Interviewer: The target is a heavy metal-binding protein from Bacillota.

Target sequence: MQKRVFQLNPLSCPTCAKKIETVLLKVDGVESAEVSFTSSKVNVAFEDTVDVTVLIDRIHRLGYRVLESKKA

Starting nanobody: QVKLEESGGGLVQAGGSLRLSCAASGSTSSITLYGWFRQAPGKEREFVADILTRSGYTYYADSVKGRFTIYRDNYKNTVYLQMNSLKPEDTAVYYCNAENFYESLSYWGQGTQVTVSS

This is the structural model for those sequences.
């Protein structure tokens, strides 16, 4: 089980945070995803079988850039 | 370690085209993203474009959409920035960036000057 914090570019709306959470939770092996609108951070927990770059790819495809990825 | 070396900068007239190259060497298999940034005198460094190494998905700053194209040649470990319809405001030092999002490591090249004259 891994935990990561992604720093994103600033989010424009609170519903964008929920959209990101929903998309990440659909990835097999993601246990939790919480997105803070005010800090533009993603807190995600996932099984070791999940490649972090899949999660980053999903965020990019929604139009948000991952600026940093830190282990939590 | 990853080393990045930019090339292809120079002087070009407005409306012209230029292609920047970034050669990556070292432990490149762990790189998750390549990007281009630029910095004009007296301004902060700004994002231009990036490309994810796994999917090839690209993202562009609004100011360059439709004019600039980022792409890779995986065979040569080289990232390119094709710049078309250049404007004087594109004048800047352009920096190649590589990210290892697994280990939170960031790498930068030395920069290459692009000057667009009117």

Designer: Every structure and binding outcome here is computed, not measured.

Interviewer: Numbering each chain sequentially, what's the predicted effect of changing the binder's aspartate 50 to glutamate and serine 55 to histidine?

Designer: Strongly negative, so the starting design remains the parent, the design we build on. In the parent's CDR2 loop, Asp50 forms a salt bridge with target Arg65, and Ser55 hydrogen-bonds to target Asp57. The variant can't be placed reliably. Larger side chains may not fit, but neither mutation can be blamed individually.

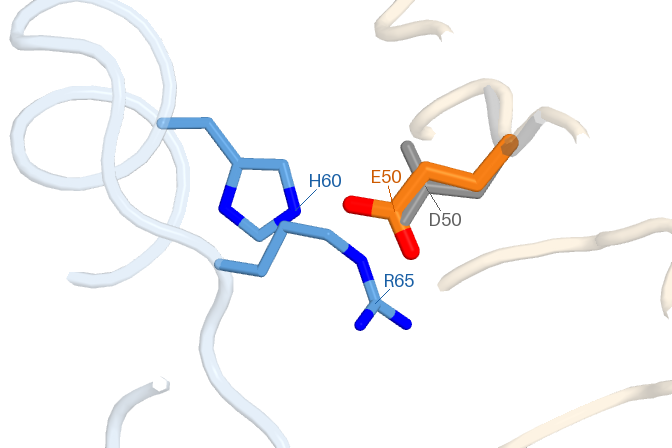
Aspartate 50 to glutamate, overlaid on the parent's pose, with the old side chain gray, the new one orange, and target His60 and Arg65 blue. These views use one predicted model apiece and draw its polar contacts as dashes; the discussion ignores those that don't recur across predictions.

Interviewer: What's the likely effect of phenylalanine 101 to tyrosine?

Designer: Likely a large loss in binding, so the parent stays. In CDR3, Phe101 rests against target Ile56, Val66 and Ser69, and its backbone hydrogen-bonds to target Arg4 and Ser69. Tyrosine trades the Val66 packing for a hydrogen bond to that residue's backbone, which may not repay the lost hydrophobic contact.

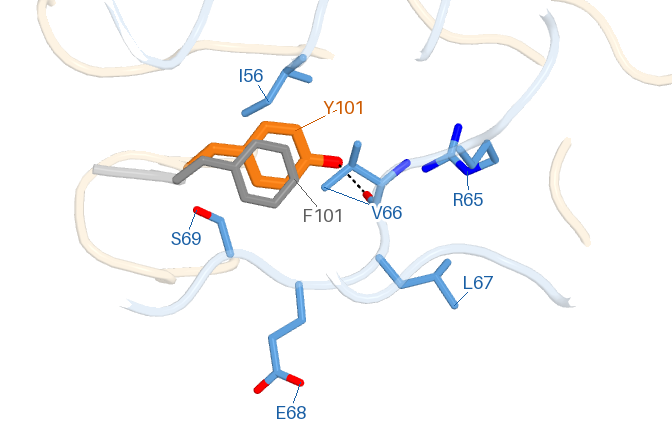
Phenylalanine 101 to tyrosine, with target Ile56, Val66 and Ser69.

Interviewer: Is binding preserved with arginine 54 to lysine and tyrosine 102 to aspartate?

Designer: No, it's predicted to fall sharply, and both are dropped. Binder Arg54 forms a salt bridge with target Asp51, while binder Tyr102 hydrogen-bonds to that aspartate and covers target Val52 and Thr53. No dependable arrangement emerges for the variant. Replacing a ring with a negative charge near Asp51 could be responsible, though the lysine may contribute.

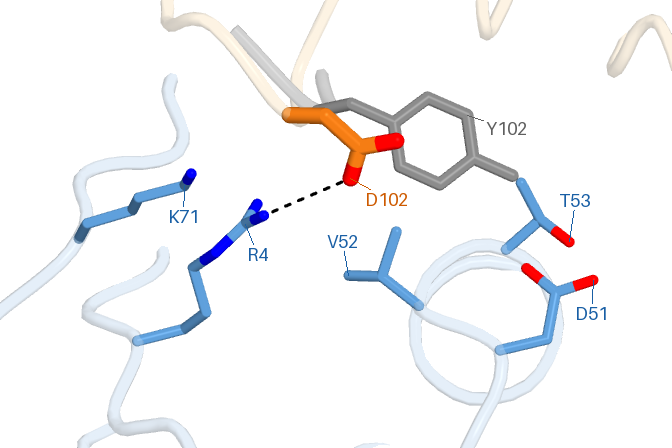
Tyrosine 102 to aspartate, with target Arg4, Asp51, Val52 and Thr53.

Interviewer: Does glutamate 99 to lysine tend to improve or spoil binding?

Designer: It's predicted to improve it, and this becomes the parent. In CDR3, Glu99 has no stable target contact, and lysine only grazes target Leu67, while binder Arg54 loses its packing against target Thr53. The charge reversal may help, but these contacts don't explain the gain.

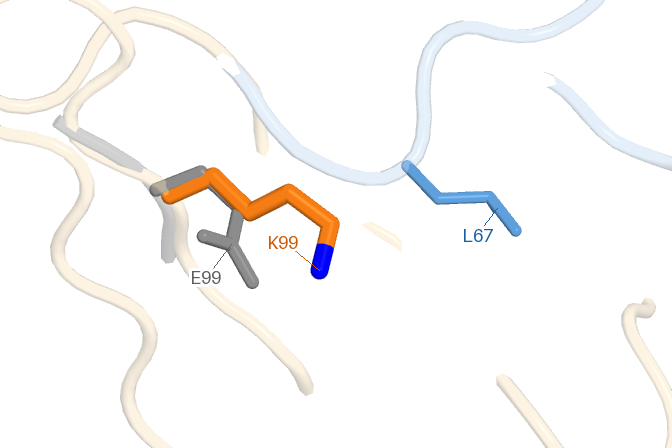
Glutamate 99 to lysine, with target Leu67.

Interviewer: What's the predicted effect of leucine 33 to glycine with arginine 54 to asparagine?

Designer: Negative, so neither is kept. In CDR1, glycine gives up Leu33's faint contact with target His60. Binder Asn54 hydrogen-bonds to target Thr53 in place of the salt bridge to Asp51. Losing the charge pair could hurt, as could a loop loosened by glycine.

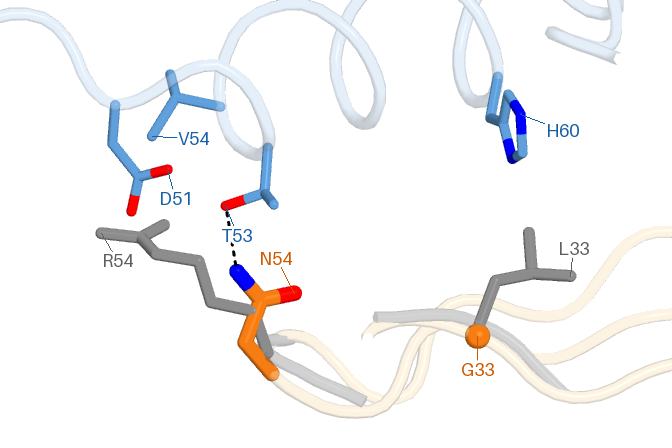
Arginine 54 to asparagine and leucine 33 to glycine, with target Asp51, Thr53, Val54 and His60.

Interviewer: What's likely with tyrosine 59 to arginine and serine 104 to tyrosine?

Designer: A large predicted loss, leaving the parent unchanged. Binder Tyr59 lies against target Gly63 and Arg65, so arginine there brings two positive charges together. Binder Tyr104 gains packing but loses serine's hydrogen bond to the backbone of target Ser69. The binder's Asp50 salt bridge and Phe101's contacts with Ser69 also disappear. Either mutation could be disruptive.

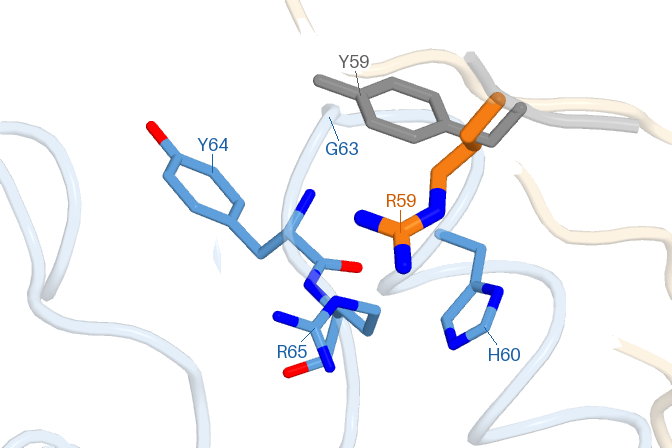
Tyrosine 59 to arginine, with target His60, Gly63, Tyr64 and Arg65.

Interviewer: Is binding preserved with serine 104 to methionine alone?

Designer: No, predicted binding is greatly reduced, so serine stays. Methionine reaches along target Ser69, Lys70 and Lys71 but lacks serine's hydrogen bond. Binder Phe101 and Tyr102 also lose backbone hydrogen bonds, to target Ser69 and Arg4 respectively. The longer side chain seems to unsettle its CDR3 neighbours.

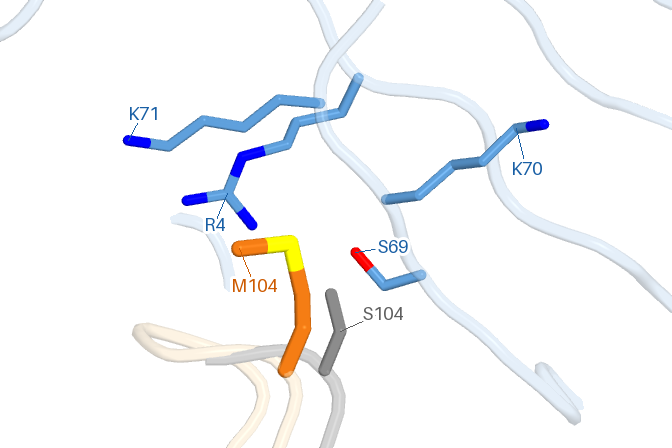
Serine 104 to methionine, with target Arg4, Ser69, Lys70 and Lys71.

Interviewer: Do tyrosine 57 to threonine and lysine 99 to threonine improve or spoil binding?

Designer: They're predicted to spoil it, and the parent stands. Binder Tyr57 lies against His60 and Arg61 on the target's helix; threonine keeps the His60 contact and hydrogen-bonds to target Asp57 and Arg61. But binder Thr99 loses the light contact with target Leu67, and binder Phe101 its backbone bond to target Ser69. The new bonds apparently don't compensate, though the mutations' effects can't be separated.

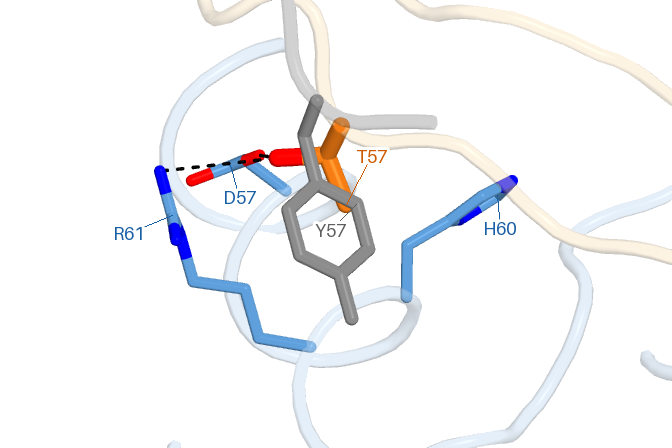
Tyrosine 57 to threonine, with target Asp57, His60 and Arg61.

Interviewer: Briefly, what's the computed effect of serine 55 to asparagine with lysine 99 to arginine?

Designer: Strongly negative, so both are discarded. Binder Asn55 still hydrogen-bonds to target Asp57, and binder Arg99 gains a bond to the backbone of target Leu67. However, binder Arg54 exchanges its salt bridge with target Asp51 for contact with Thr53, which may explain part of the drop.

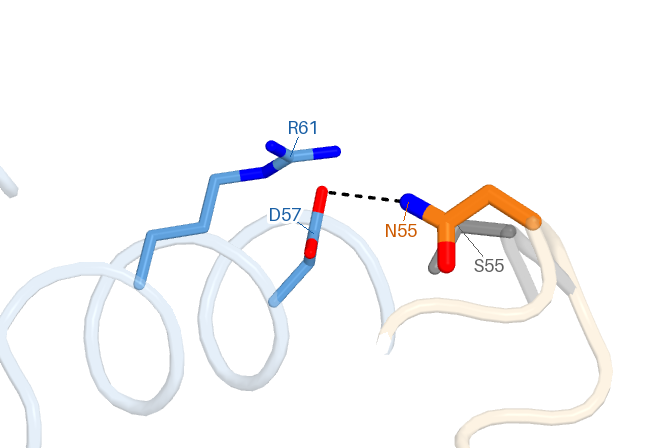
Serine 55 to asparagine, with target Asp57 and Arg61.

Interviewer: What's the likely effect of tyrosine 57 to arginine and tyrosine 102 to tryptophan?

Designer: A large loss is expected, and neither carries forward. The variant has no trustworthy placement, so I can only infer from the parent. Arginine would replace a ring beside the target's positive Arg61, while tryptophan is bulkier than tyrosine and has no hydroxyl to offer target Asp51.

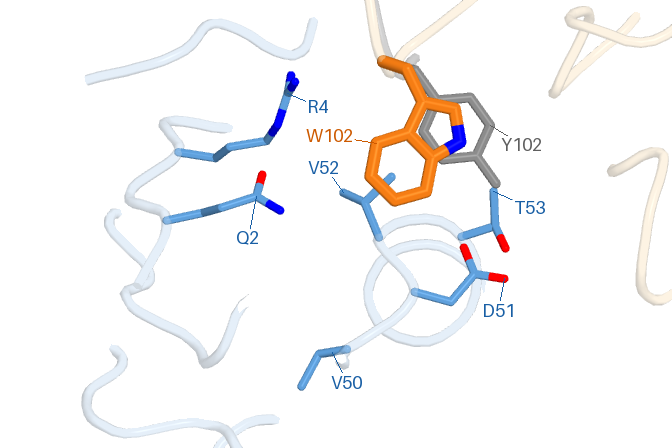
Tyrosine 102 to tryptophan, with target Arg4, Asp51, Val52 and Thr53.

Interviewer: Does binding hold up with serine 104 to leucine?

Designer: No, it's predicted to be far weaker, so we keep serine. Leucine touches target Arg4 and Ser69 through Lys71, but can't supply serine's hydrogen bond. Binder Phe101 and Tyr102 lose the same backbone bonds as with methionine, suggesting that nonpolar bulk is a poor substitute along this target strand.

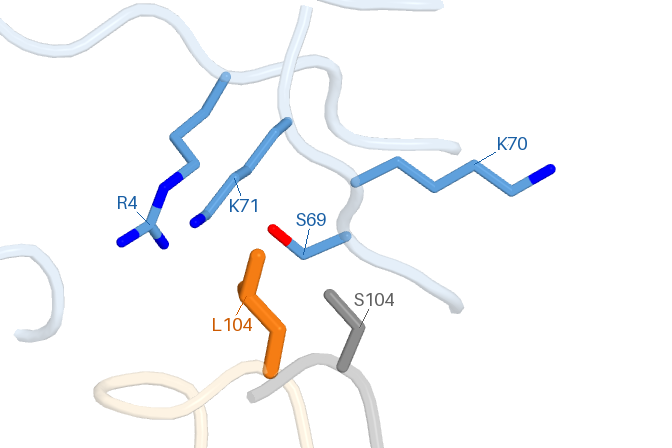
Serine 104 to leucine, with target Arg4, Ser69, Lys70 and Lys71.

Interviewer: Does serine 55 to aspartate tend to help or harm binding?

Designer: It's predicted to harm it badly, and the parent stays. A hydrogen bond to target Asp57 becomes a meeting of negative charges. The new aspartate does pair with target Arg61, but binder Arg54 switches from target Asp51 to Asp57, and binder Tyr57 leaves target His60. Repulsion and rearrangement probably outweigh the new salt bridges.

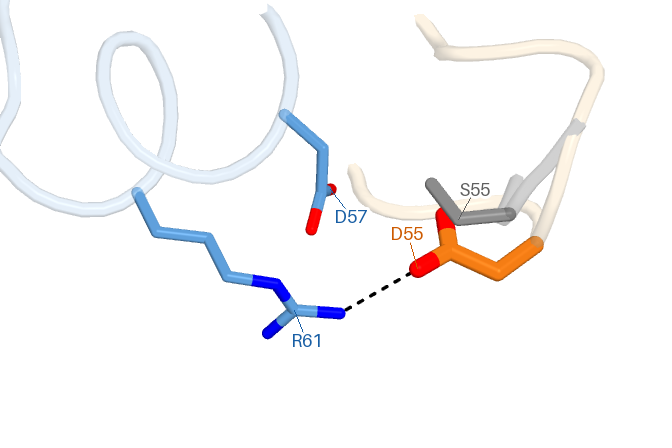
Serine 55 to aspartate, with target Asp57 and Arg61.

Interviewer: In short, what's the modelled effect of leucine 52 to glutamate?

Designer: Strongly negative, so leucine remains. In CDR2, Leu52 sits against target Asp57 and His60. The variant finds no convincing placement, plausibly because glutamate would have to shed water and sit beside another negative charge.

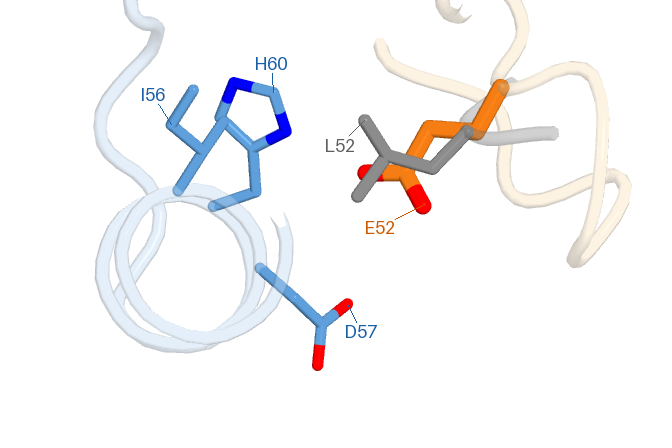
Leucine 52 to glutamate, with target Ile56, Asp57 and His60.

Interviewer: What's the likely effect of threonine 28 to valine with phenylalanine 101 to tyrosine?

Designer: A predicted gain, making this the new parent. Binder position 28, in CDR1, has no lasting target contact before or after. Binder Tyr101 keeps phenylalanine's contacts, now including the packing against target Val66, and adds hydrogen bonds to target His60 and the Val66 backbone. Binder Asp50 also gains packing against target Arg65.

Interviewer: Why does tyrosine fare differently from round two?

Designer: Here it accompanies Val28 and Lys99, and either might help the ring settle where its hydroxyl finds partners without sacrificing packing. That's an inference, and neither of this round's mutations earns the credit alone.

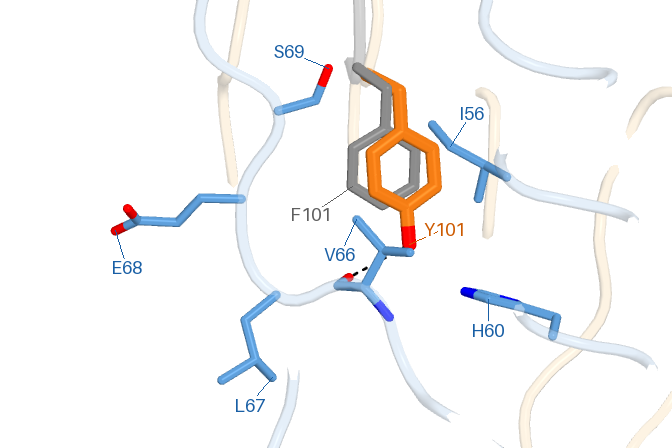
Phenylalanine 101 to tyrosine, with target Ile56, His60, Val66 and Ser69.

Interviewer: Is binding preserved with serine 104 to methionine and leucine 105 to isoleucine?

Designer: No, computed binding drops steeply, and both are set aside. Neither side chain at binder position 105 steadily touches the target. Methionine replaces the hydrogen bond to target Ser69 with packing, and binder Tyr101 loses its hold on that residue, resembling the disruption from methionine alone.

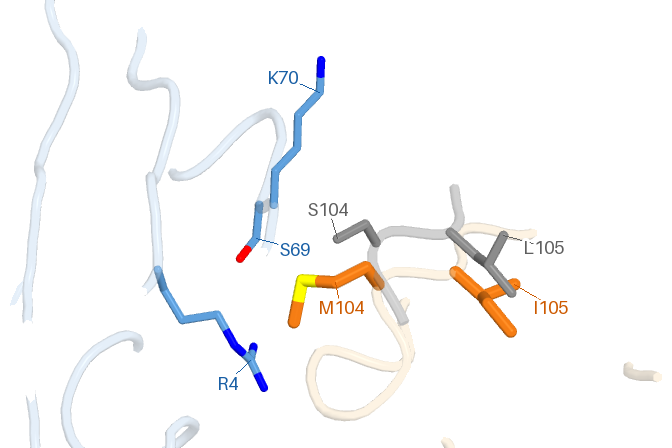
Serine 104 to methionine and leucine 105 to isoleucine, with target Arg4, Ser69 and Lys70.

Interviewer: Do leucine 33 to serine and serine 104 to methionine improve or spoil binding?

Designer: They're expected to spoil it severely, so the parent holds. Binder Ser33 no longer brushes target His60, and methionine contacts target Ser69 and Lys71 without serine's hydrogen bond. This time binder Tyr101 loses both its bond and its packing with target Val66. I suspect the methionine, though Ser33 may contribute.

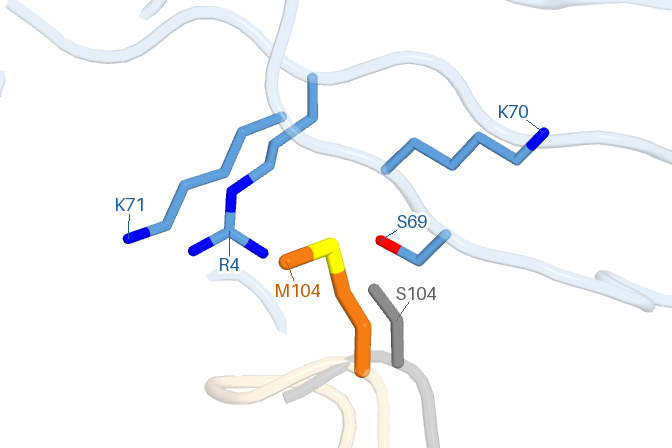
Serine 104 to methionine, with target Arg4, Ser69, Lys70 and Lys71.

Interviewer: What's the predicted effect of serine 104 to methionine by itself on this parent?

Designer: Strongly negative, and it isn't kept. Methionine lies against target Arg4, Ser69 and Lys70, but serine's hydrogen bond goes, as do binder Tyr101's backbone bond to Ser69 and binder Asp50's packing against target Arg65. Methionine therefore needs no accompanying mutation to do the damage.

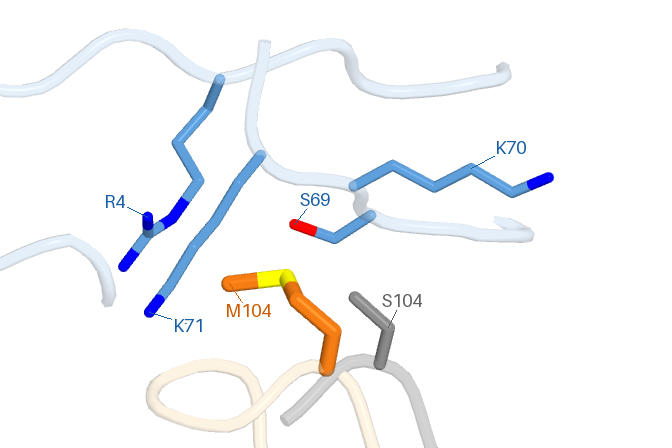
Serine 104 to methionine, beside target Arg4 and Ser69 through Lys71.

Interviewer: Which design comes out best overall?

Designer: The one carrying threonine 28 to valine, glutamate 99 to lysine and phenylalanine 101 to tyrosine. It's predicted to be far better than the start, with moderate confidence in the modelled interface.

Final sequence: QVKLEESGGGLVQAGGSLRLSCAASGSVSSITLYGWFRQAPGKEREFVADILTRSGYTYYADSVKGRFTIYRDNYKNTVYLQMNSLKPEDTAVYYCNAKNYYESLSYWGQGTQVTVSS

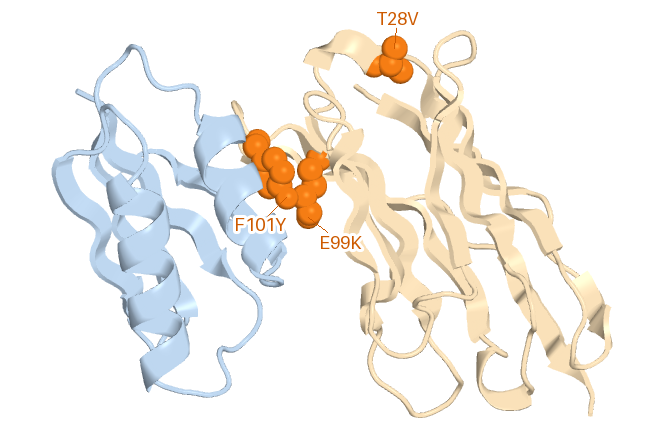
The final complex, with the target pale blue, the binder pale orange, and binder Val28, Lys99 and Tyr101 as orange spheres.

Interviewer: What does this target want from a binder?

Designer: The predictions favor a CDR3 whose backbone hydrogen-bonds to the target's strands at Arg4 and Ser69. Binder position 101 suits an aromatic ring against target Ile56 and Val66, with tyrosine favored only alongside Val28 and Lys99. Lysine beats glutamate at binder position 99. Binder Tyr102 supplies a ring and a hydrogen bond around target Asp51, and binder position 104 favors small, polar serine.

In CDR2, they favor keeping two charge pairs: binder Asp50 with target Arg65, and binder Arg54 with target Asp51. The target's helix takes the binder's nonpolar Leu52, small neutral Ser55 and aromatic Tyr57, while binder Tyr59 and Phe47 lie against target Arg65. Several of these preferences rest only on paired mutations or modelled contacts.

The clearest things to avoid are negative charges near target Asp57 and bulk at binder position 104, where added packing repeatedly comes at the expense of CDR3's hydrogen bonds.